# Fitting a small helical binder to a DinB family protein

How can a small protein cover exposed hydrophobic side chains while satisfying the charged groups around them? That is the problem posed by this site on a DinB family protein from Lewinellaceae.

The target sequence: MVVTDIHAQEYGAFYAGYLSRVPSPLTLSEALTTSGDMLLEYLYALDPEHADYAYAPDKWTIAQALQHLIDTERIFAYRSLRLGRRDSTPLPGFDQDEYAARADLTHRRFPEMIGEFAGIRQSTVTLFASFTEADLSFIGTASGYPISCRAMGFIIAGHTFHHQRIYVERYGHGKPANAGEENTEG

The starting binder, 64 residues long: MTDEEARELAEKLDARYPGGKAAALYYLLMYIKDPDQLEGLKRYHGRKYPDFAERLDKAMSRRR

Predicted structure:
Amino acid sequence: MVVTDIHAQEYGAFYAGYLSRVPSPLTLSEALTTSGDMLLEYLYALDPEHADYAYAPDKWTIAQALQHLIDTERIFAYRSLRLGRRDSTPLPGFDQDEYAARADLTHRRFPEMIGEFAGIRQSTVTLFASFTEADLSFIGTASGYPISCRAMGFIIAGHTFHHQRIYVERYGHGKPANAGEENTEG
Amino acid sequence: MTDEEARELAEKLDARYPGGKAAALYYLLMYIKDPDQLEGLKRYHGRKYPDFAERLDKAMSRRR
């Protein structure tokens, strides 16, 4: 199945932007694999000393944005498991800004965080590969809105594509914490 | 498109979407609608990545 198979009643309208970031010919498995590989290629190219760079004072650092991706995927994979098991229990939302504020990254090594993302993405890919078409089509409730198992999978991929685009466009290759200085020597 | 034109376009897209083969697959599928550009970029990346053309063709066979 591909992202254009997802009907509007299968997700909250605020997820439409993430779905739009998934190339339409990709299967769900291909979308999850490609989005993961694309992010990992960016992250592996960064100097770990630049992990604390933010492009503005009120924006997450590179490391904080990665932690957000990790946290969000853990929650979304949990939702996907429950939906794939045909569980109709309404699932709670979460406050991503509170989670980011509570995550203490001062003792985390950035390469280990990259490994954590790679591991959870591999688990997500395996989880979705285990579902039948009927499992994938089940519609439950999360954060007070309808959500299908298959839509949740494409949202995971689209959310990763979204953040990879922000990394490239806003963070670039990262900078030391003193981002106002430029080295113009040739 | 010529090989030179394909290289120039690929360099612009690679700068916007760094990430090697995965990024090239993404932007070809997502943004490239012109068949001439698609063919040129497929040739360009196919020389860099041995499985690229096959992977792209498989995905493209599902395009509406």

All structures and outcomes here are model predictions rather than experimental findings. Each variant makes substitutions in the binder and is compared with the parent sequence, the best design so far.

## Helix 3 and the approach to helix 2

Is Glu39 to Asp likely to harm binding? Yes, severe harm is predicted. Glu39, in binder helix 3, has no stable target contact, yet shortening it leaves the binder without a reliable placement. The contacts do not explain why.

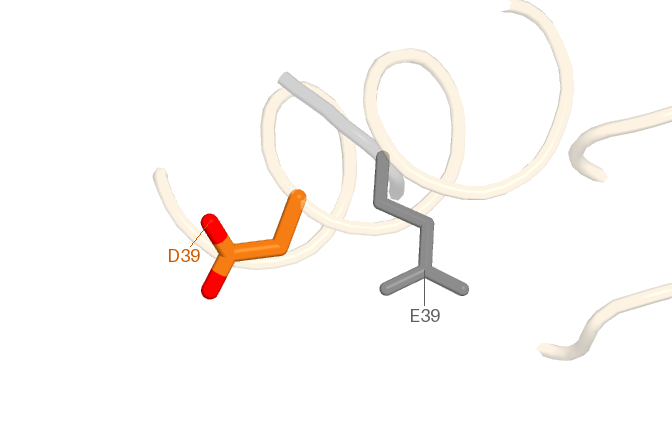
Glu39 to Asp, old side chain gray and new orange; target residues, blue in these close-ups, are too distant to appear. In every panel, a dashed line is a polar contact in that particular model; the description keeps to bonds found in a majority of the models.

Suppose we make Arg16 to Ile and Pro18 to Asn. Is that an upgrade? No, a large predicted downgrade, with no dependable docking. Arg16 in helix 1 forms a salt bridge with target Glu169, though it also lies near the like charge of target Arg165. Pro18, in the following loop, rests on target Val168 and hydrogen-bonds through its backbone to target Gln164. Losing either the charge pair or the rigid ring could be responsible.

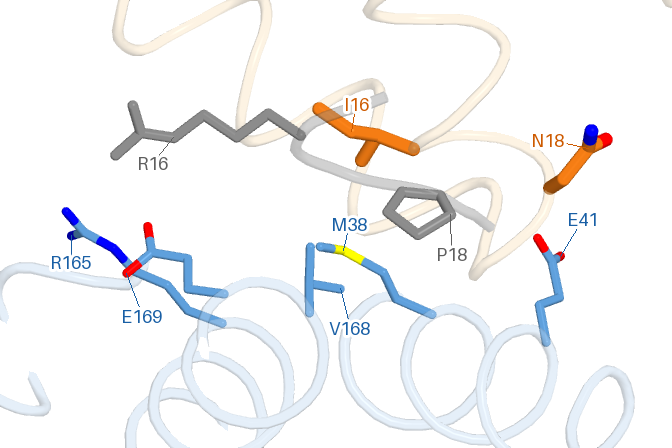
Arg16 to Ile and Pro18 to Asn, overlaid on the parent pose near target Arg165, Val168 and Glu169.

## Helix 2 and the loop before it

Does Lys21 to Pro raise, lower or preserve predicted binding? It lowers it. Neither residue holds a target contact from this spot at the start of helix 2. Binder Pro18 gains packing against target His173, but Tyr26 and Arg62 lose their hydrogen bonds to the target backbone, which may outweigh that gain.

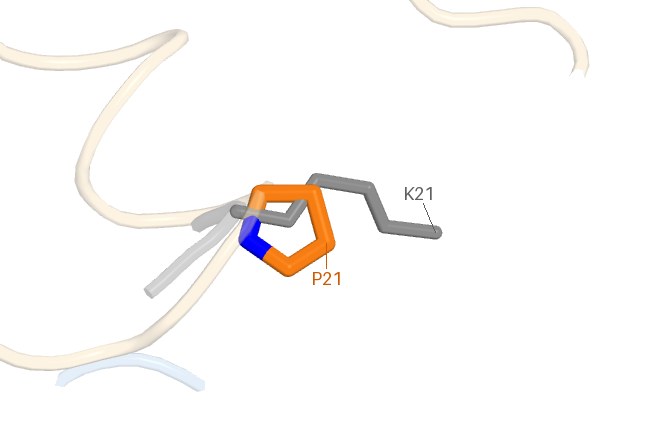
Lys21 to Pro, with no target residue close enough to draw.

Is Lys21 to Pro together with Ala22 to Ser likely to be harmful? No, it is predicted to help, and this variant becomes the parent sequence. Ala22 lies against target Asp37 and Met38, whereas serine meets target Thr34. The gain comes despite losing the Arg16 salt bridge and the Tyr26 hydrogen bond. Since proline alone hurts, serine makes the difference in this pairing, perhaps because a small polar side chain suits a helix's first turn.

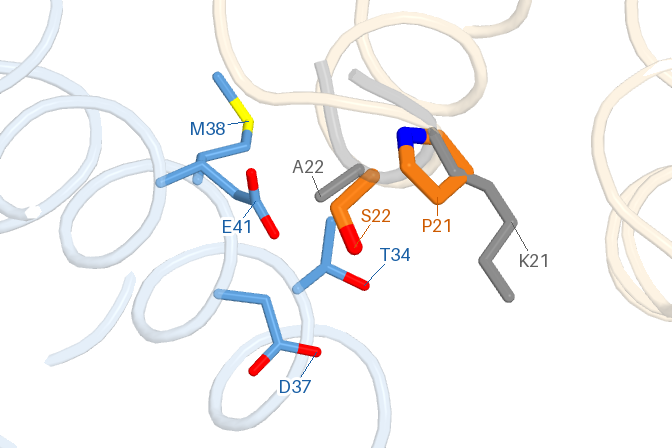
Lys21 to Pro and Ala22 to Ser, with target Thr34, Asp37, Met38 and Glu41.

Would Tyr27 to Glu be an upgrade? Yes, a predicted upgrade, and it joins the parent sequence. Neither side chain steadily touches the target, so the effect looks indirect. Binder Tyr17 now meets target Val168, and Ser22 trades target Thr34 for backbone and side-chain hydrogen bonds to target Glu41, while Pro18 loses its bond to target Gln164. A carboxylate suits the free amide groups at a helix's start, which may explain the gain.

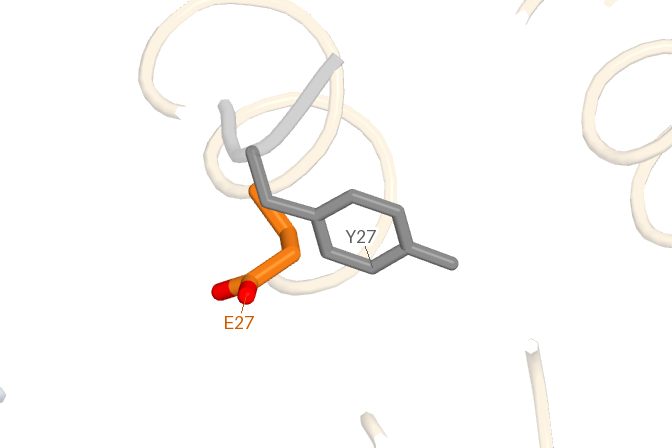
Tyr27 to Glu, with no target residue within drawing range.

Do Met30 to Arg and Lys58 to Arg raise, lower or preserve binding? They lower it sharply in the prediction, leaving no convincing complex. Met30 lies against target Arg21 and Pro23, while Lys58 in helix 4 only grazes target Glu30. A new positive charge beside target Arg21 is a plausible cause, but neither substitution is tested alone.

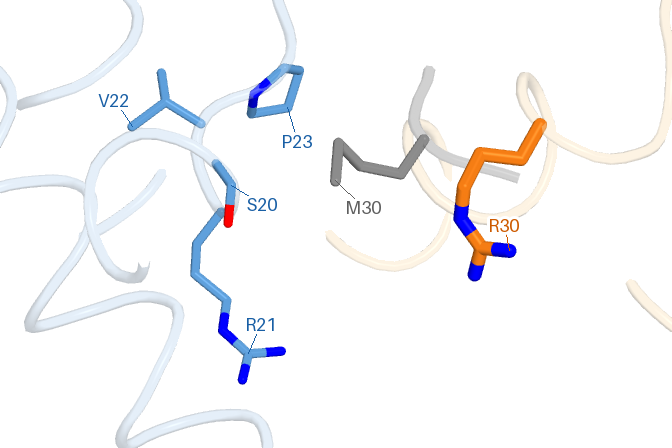
Met30 to Arg, overlaid on the parent pose near target Arg21 and Pro23.

Is Leu29 to Met likely to hurt? Yes, the predicted harm is large. Both side chains sit against target Pro23 and Leu26, so the contacts offer no explanation. Branched leucine may simply fit better than flexible methionine.

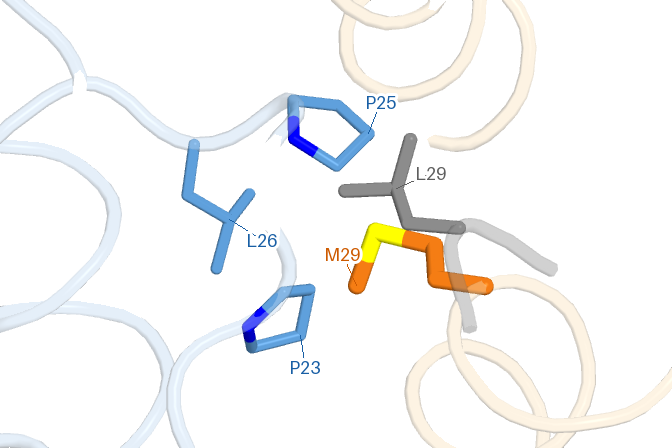
Leu29 to Met, with target Pro23, Pro25 and Leu26.

Suppose we change Pro18 to Leu and Ala23 to Trp. Does binding improve? No, it is predicted to fall steeply, and the docking becomes uncertain. Pro18 touches target Val168 and His173, and the Ala23 backbone hydrogen-bonds to target Glu41. Tryptophan could crowd that close approach, or leucine could loosen the loop.

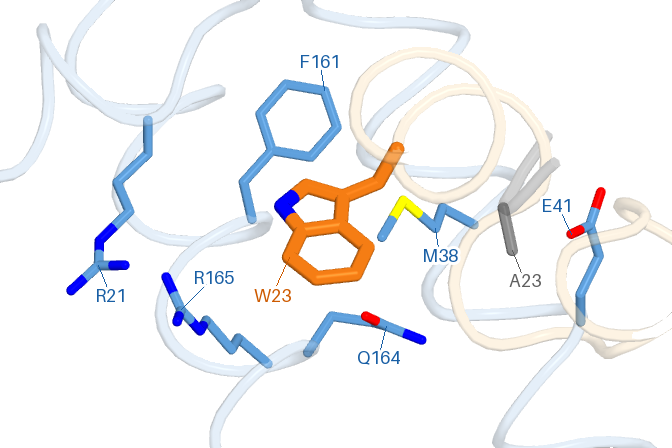
Ala23 to Trp, overlaid on the parent pose near target Met38, Glu41 and Phe161.

What do Ser22 to Ile and Arg55 to Ser do to predicted binding? They lower it greatly, and no reliable arrangement emerges. Ser22 nestles against target Asp37 and Met38 while bonding to target Glu41, whereas Arg55 in helix 4 merely brushes target Thr34. Isoleucine adds bulk and lacks the bonding hydroxyl, though either substitution could be at fault.

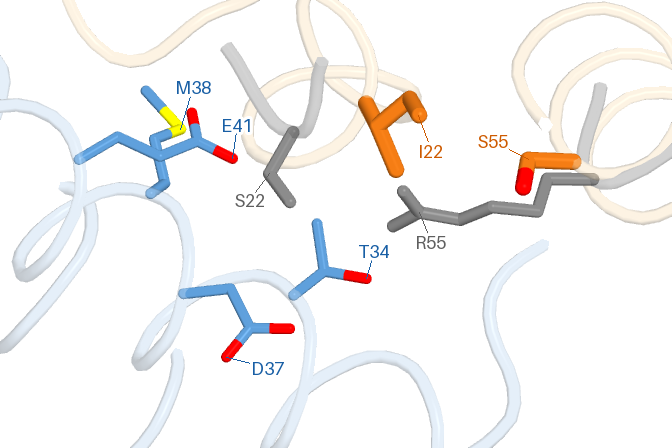
Ser22 to Ile and Arg55 to Ser, overlaid on the parent pose near target Thr34, Asp37, Met38 and Glu41.

Is Tyr26 to Phe likely to be harmful? Yes, very harmful by prediction, with the binder's position left in doubt. The tyrosine lies among target Pro23, Met38 and Phe161 and, in this parent sequence, again hydrogen-bonds to the backbone of target Arg21. Phenylalanine lacks only the hydroxyl, suggesting that this bond helps anchor the ring.

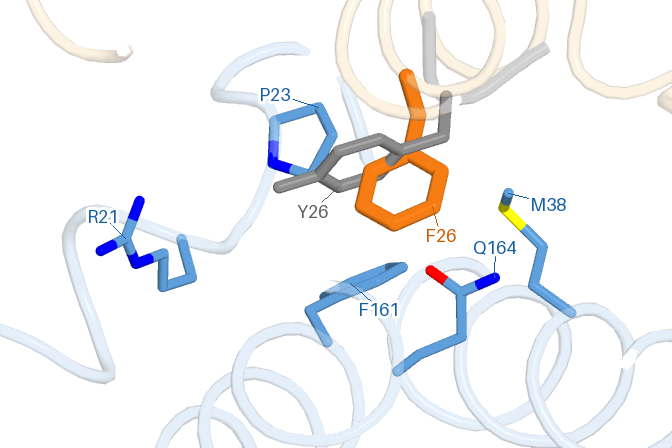
Tyr26 to Phe, with target Arg21, Pro23, Met38 and Phe161.

Would Tyr17 to Gln be an upgrade? No, a large computed downgrade. The loop tyrosine covers target Met38 and Val168, whereas glutamine makes no lasting contact and the binder shifts. These nonpolar side chains probably favor a broad ring over a flexible amide.

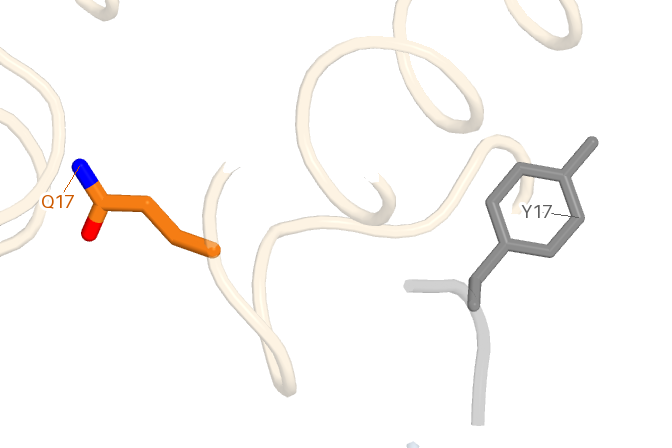
Tyr17 to Gln, with the old binder overlaid on the new pose and no target residue close enough to draw.

## Helix 4 and the first loop region

Do Gly19 to Val and Ala59 to Leu raise, lower or preserve binding? They roughly preserve it in the prediction, and the parent sequence stays. Loop position 19 loses a glancing contact with target Glu41. In helix 4, leucine keeps alanine's contact with target Pro25 and adds target Leu26. Binder Tyr26 and Tyr31 gain packing too, but Ala23 loses its bond to target Glu41 and Leu29 leaves target Leu26, so gains and losses may cancel.

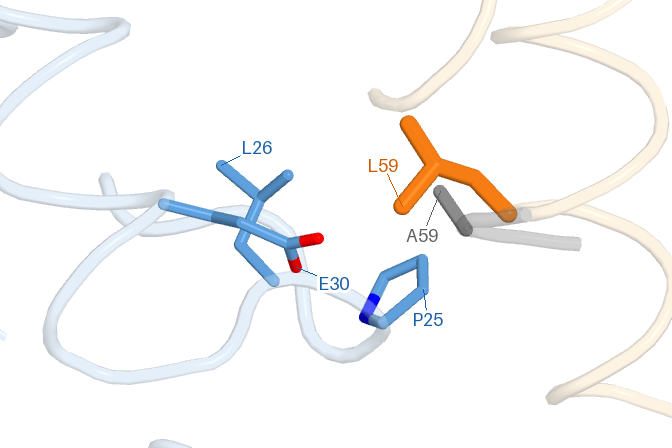
Ala59 to Leu, with target Pro25, Leu26 and Glu30.

Are Ala15 to Asp and Ala59 to Gln likely to do harm? Yes, heavy harm is predicted, without a trustworthy docking. Ala15 has no regular target partner, but aspartate could destabilize helix 1. Glutamine puts a polar group where Ala59 meets the nonpolar ring of target Pro25.

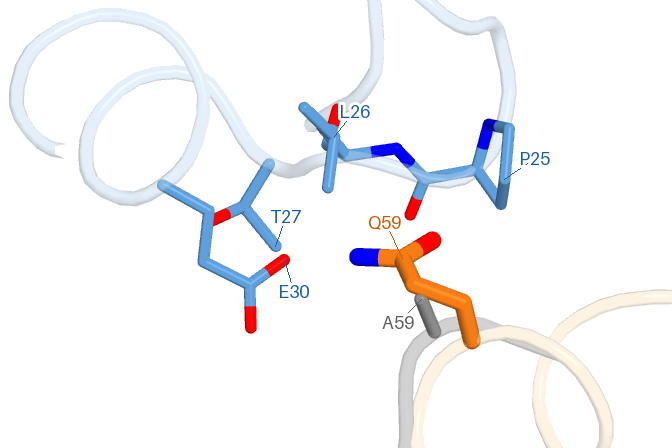
Ala59 to Gln, overlaid on the parent pose near target Pro25, Leu26, Thr27 and Glu30.

Suppose we change Arg63 to Met. Is that an upgrade? No, a major predicted downgrade that leaves the complex ill-defined. Arg63 leans on target Pro25. Methionine could offer similar packing, so arginine's charge or reach may matter in ways the contacts do not show.

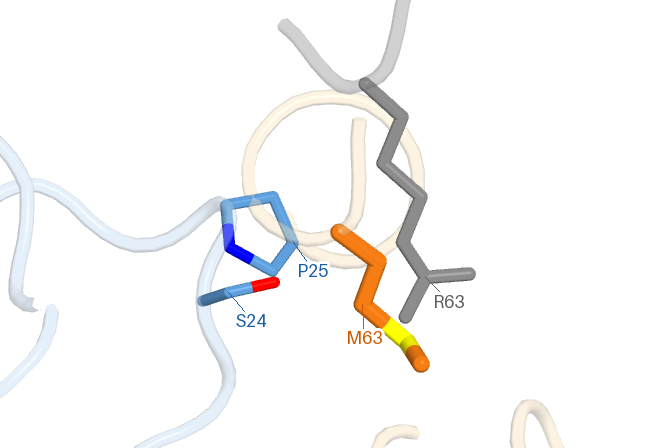
Arg63 to Met, overlaid on the parent pose near target Ser24 and Pro25.

Does Arg55 to Gly raise, lower or preserve modelled binding? It lowers it drastically, and the placement becomes unreliable. Arg55 hardly reaches target Thr34, so lost contact explains little. Glycine may weaken helix 4, as might the serine tried here earlier.

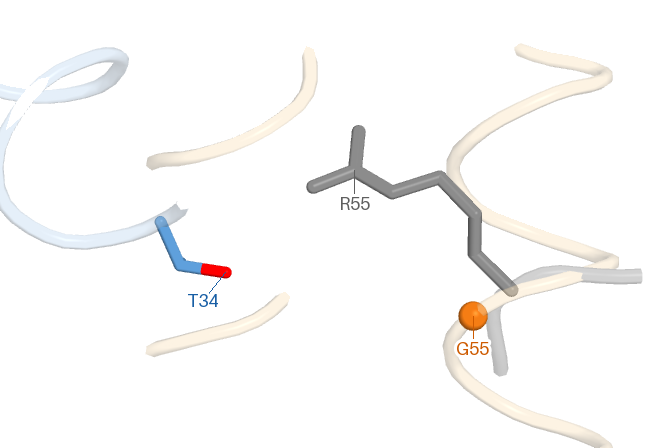
Arg55 to Gly, with target Thr34.

Is Ala59 to Gln harmful by itself? Yes, predicted binding drops steeply, again with no settled docking, so the earlier loss does not require Asp15. Alanine and leucine both fit against target Pro25, suggesting that polarity is more of a problem than size.

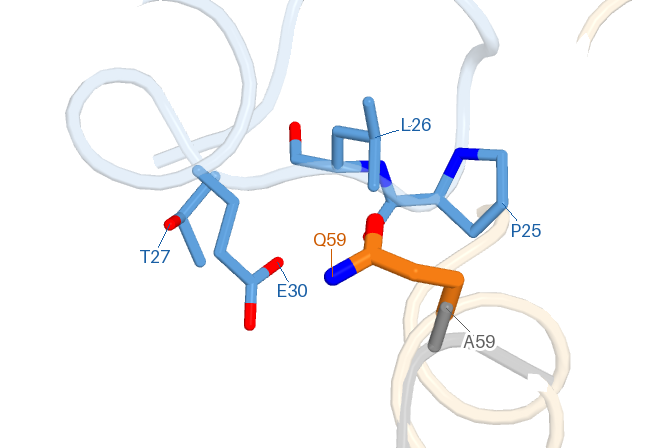
Ala59 to Gln alone, overlaid on the parent pose near target Pro25 and Leu26.

## Around the two ends of helix 2

Would Tyr17 to Leu with Met30 to Tyr be an upgrade? No, a large predicted downgrade, with no clear binding position. Leucine offers less surface than Tyr17 for target Met38 and Val168, while tyrosine may be too bulky where Met30 meets target Arg21 and Pro23. The two effects cannot be separated.

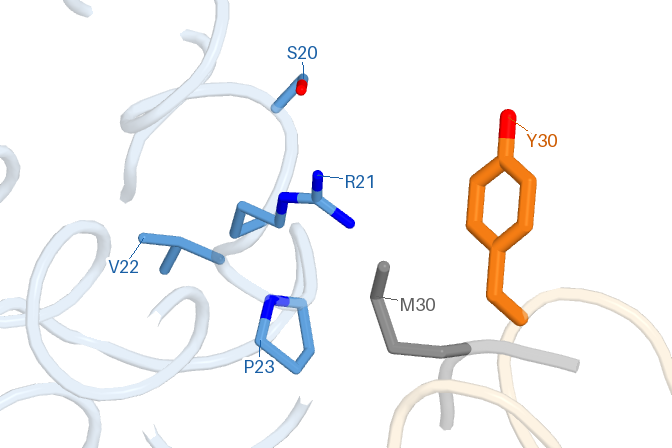
Met30 to Tyr, overlaid on the parent pose near target Arg21 and Pro23.

Does Pro21 to Arg raise, lower or preserve expected binding? It lowers it greatly, and the binder finds no assured position. Pro21 now rests against target Glu41. Arginine might seem a natural partner for that acid, but with Ser22 and Glu27 present, proline may shape the helical turn that bonds to it.

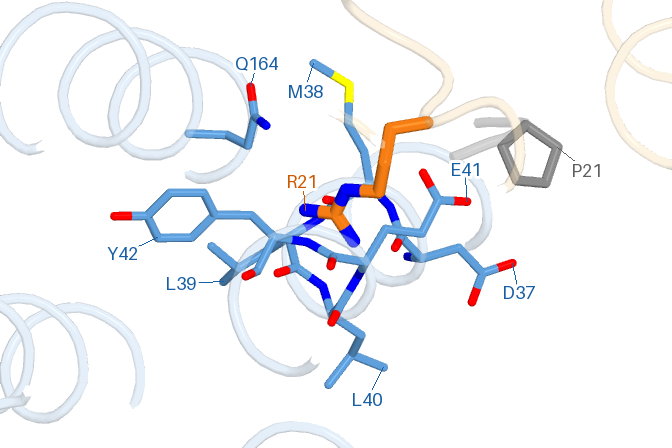
Pro21 to Arg, overlaid on the parent pose near target Asp37, Met38 and Glu41.

## The interface as a whole

The best design carries Lys21 to Pro, Ala22 to Ser and Tyr27 to Glu. It is predicted to bind far better than the starting binder, with a confidently modelled interface.

Its sequence: MTDEEARELAEKLDARYPGGPSAALYELLMYIKDPDQLEGLKRYHGRKYPDFAERLDKAMSRRR

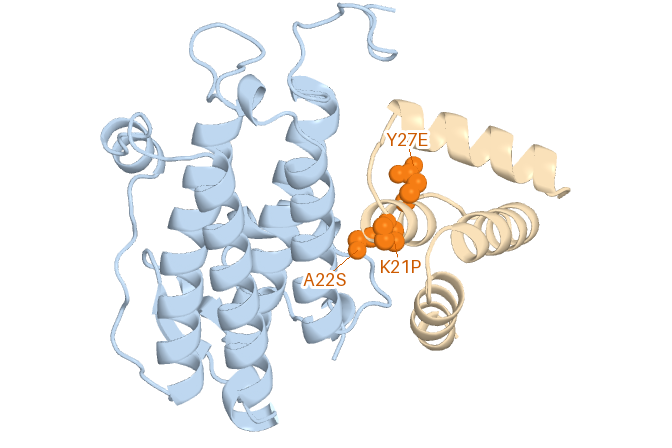
The final complex, target pale blue and binder pale orange, with side chains changed from the start as orange spheres.

The predictions favor a compact start to binder helix 2, where Pro21 contacts target Glu41 and Gly20, Ser22 and Ala23 hydrogen-bond to it. Glu27 appears to help indirectly. They also favor tyrosine at binder position 26, pairing a ring with a hydroxyl for the target backbone, and at position 17, covering target Met38 and Val168 beside binder Pro18.

Around target Pro23 and Pro25, the preferred binder side chains are nonpolar ones: Leu29, Met30, and alanine or possibly leucine at 59. Binder Arg63 also lies against target Pro25, Arg62 pairs with target Glu30, and Tyr31 hydrogen-bonds to target Arg165.

The predictions argue against removing the Tyr26 hydroxyl, placing glutamine at 17 or 59, or putting arginine at 21. Less certainly, they disfavor bulk at 22 and 23. Even conservative substitutions at 29 and 39, and replacements of Arg55 or Arg63, can cost far more than their contacts suggest.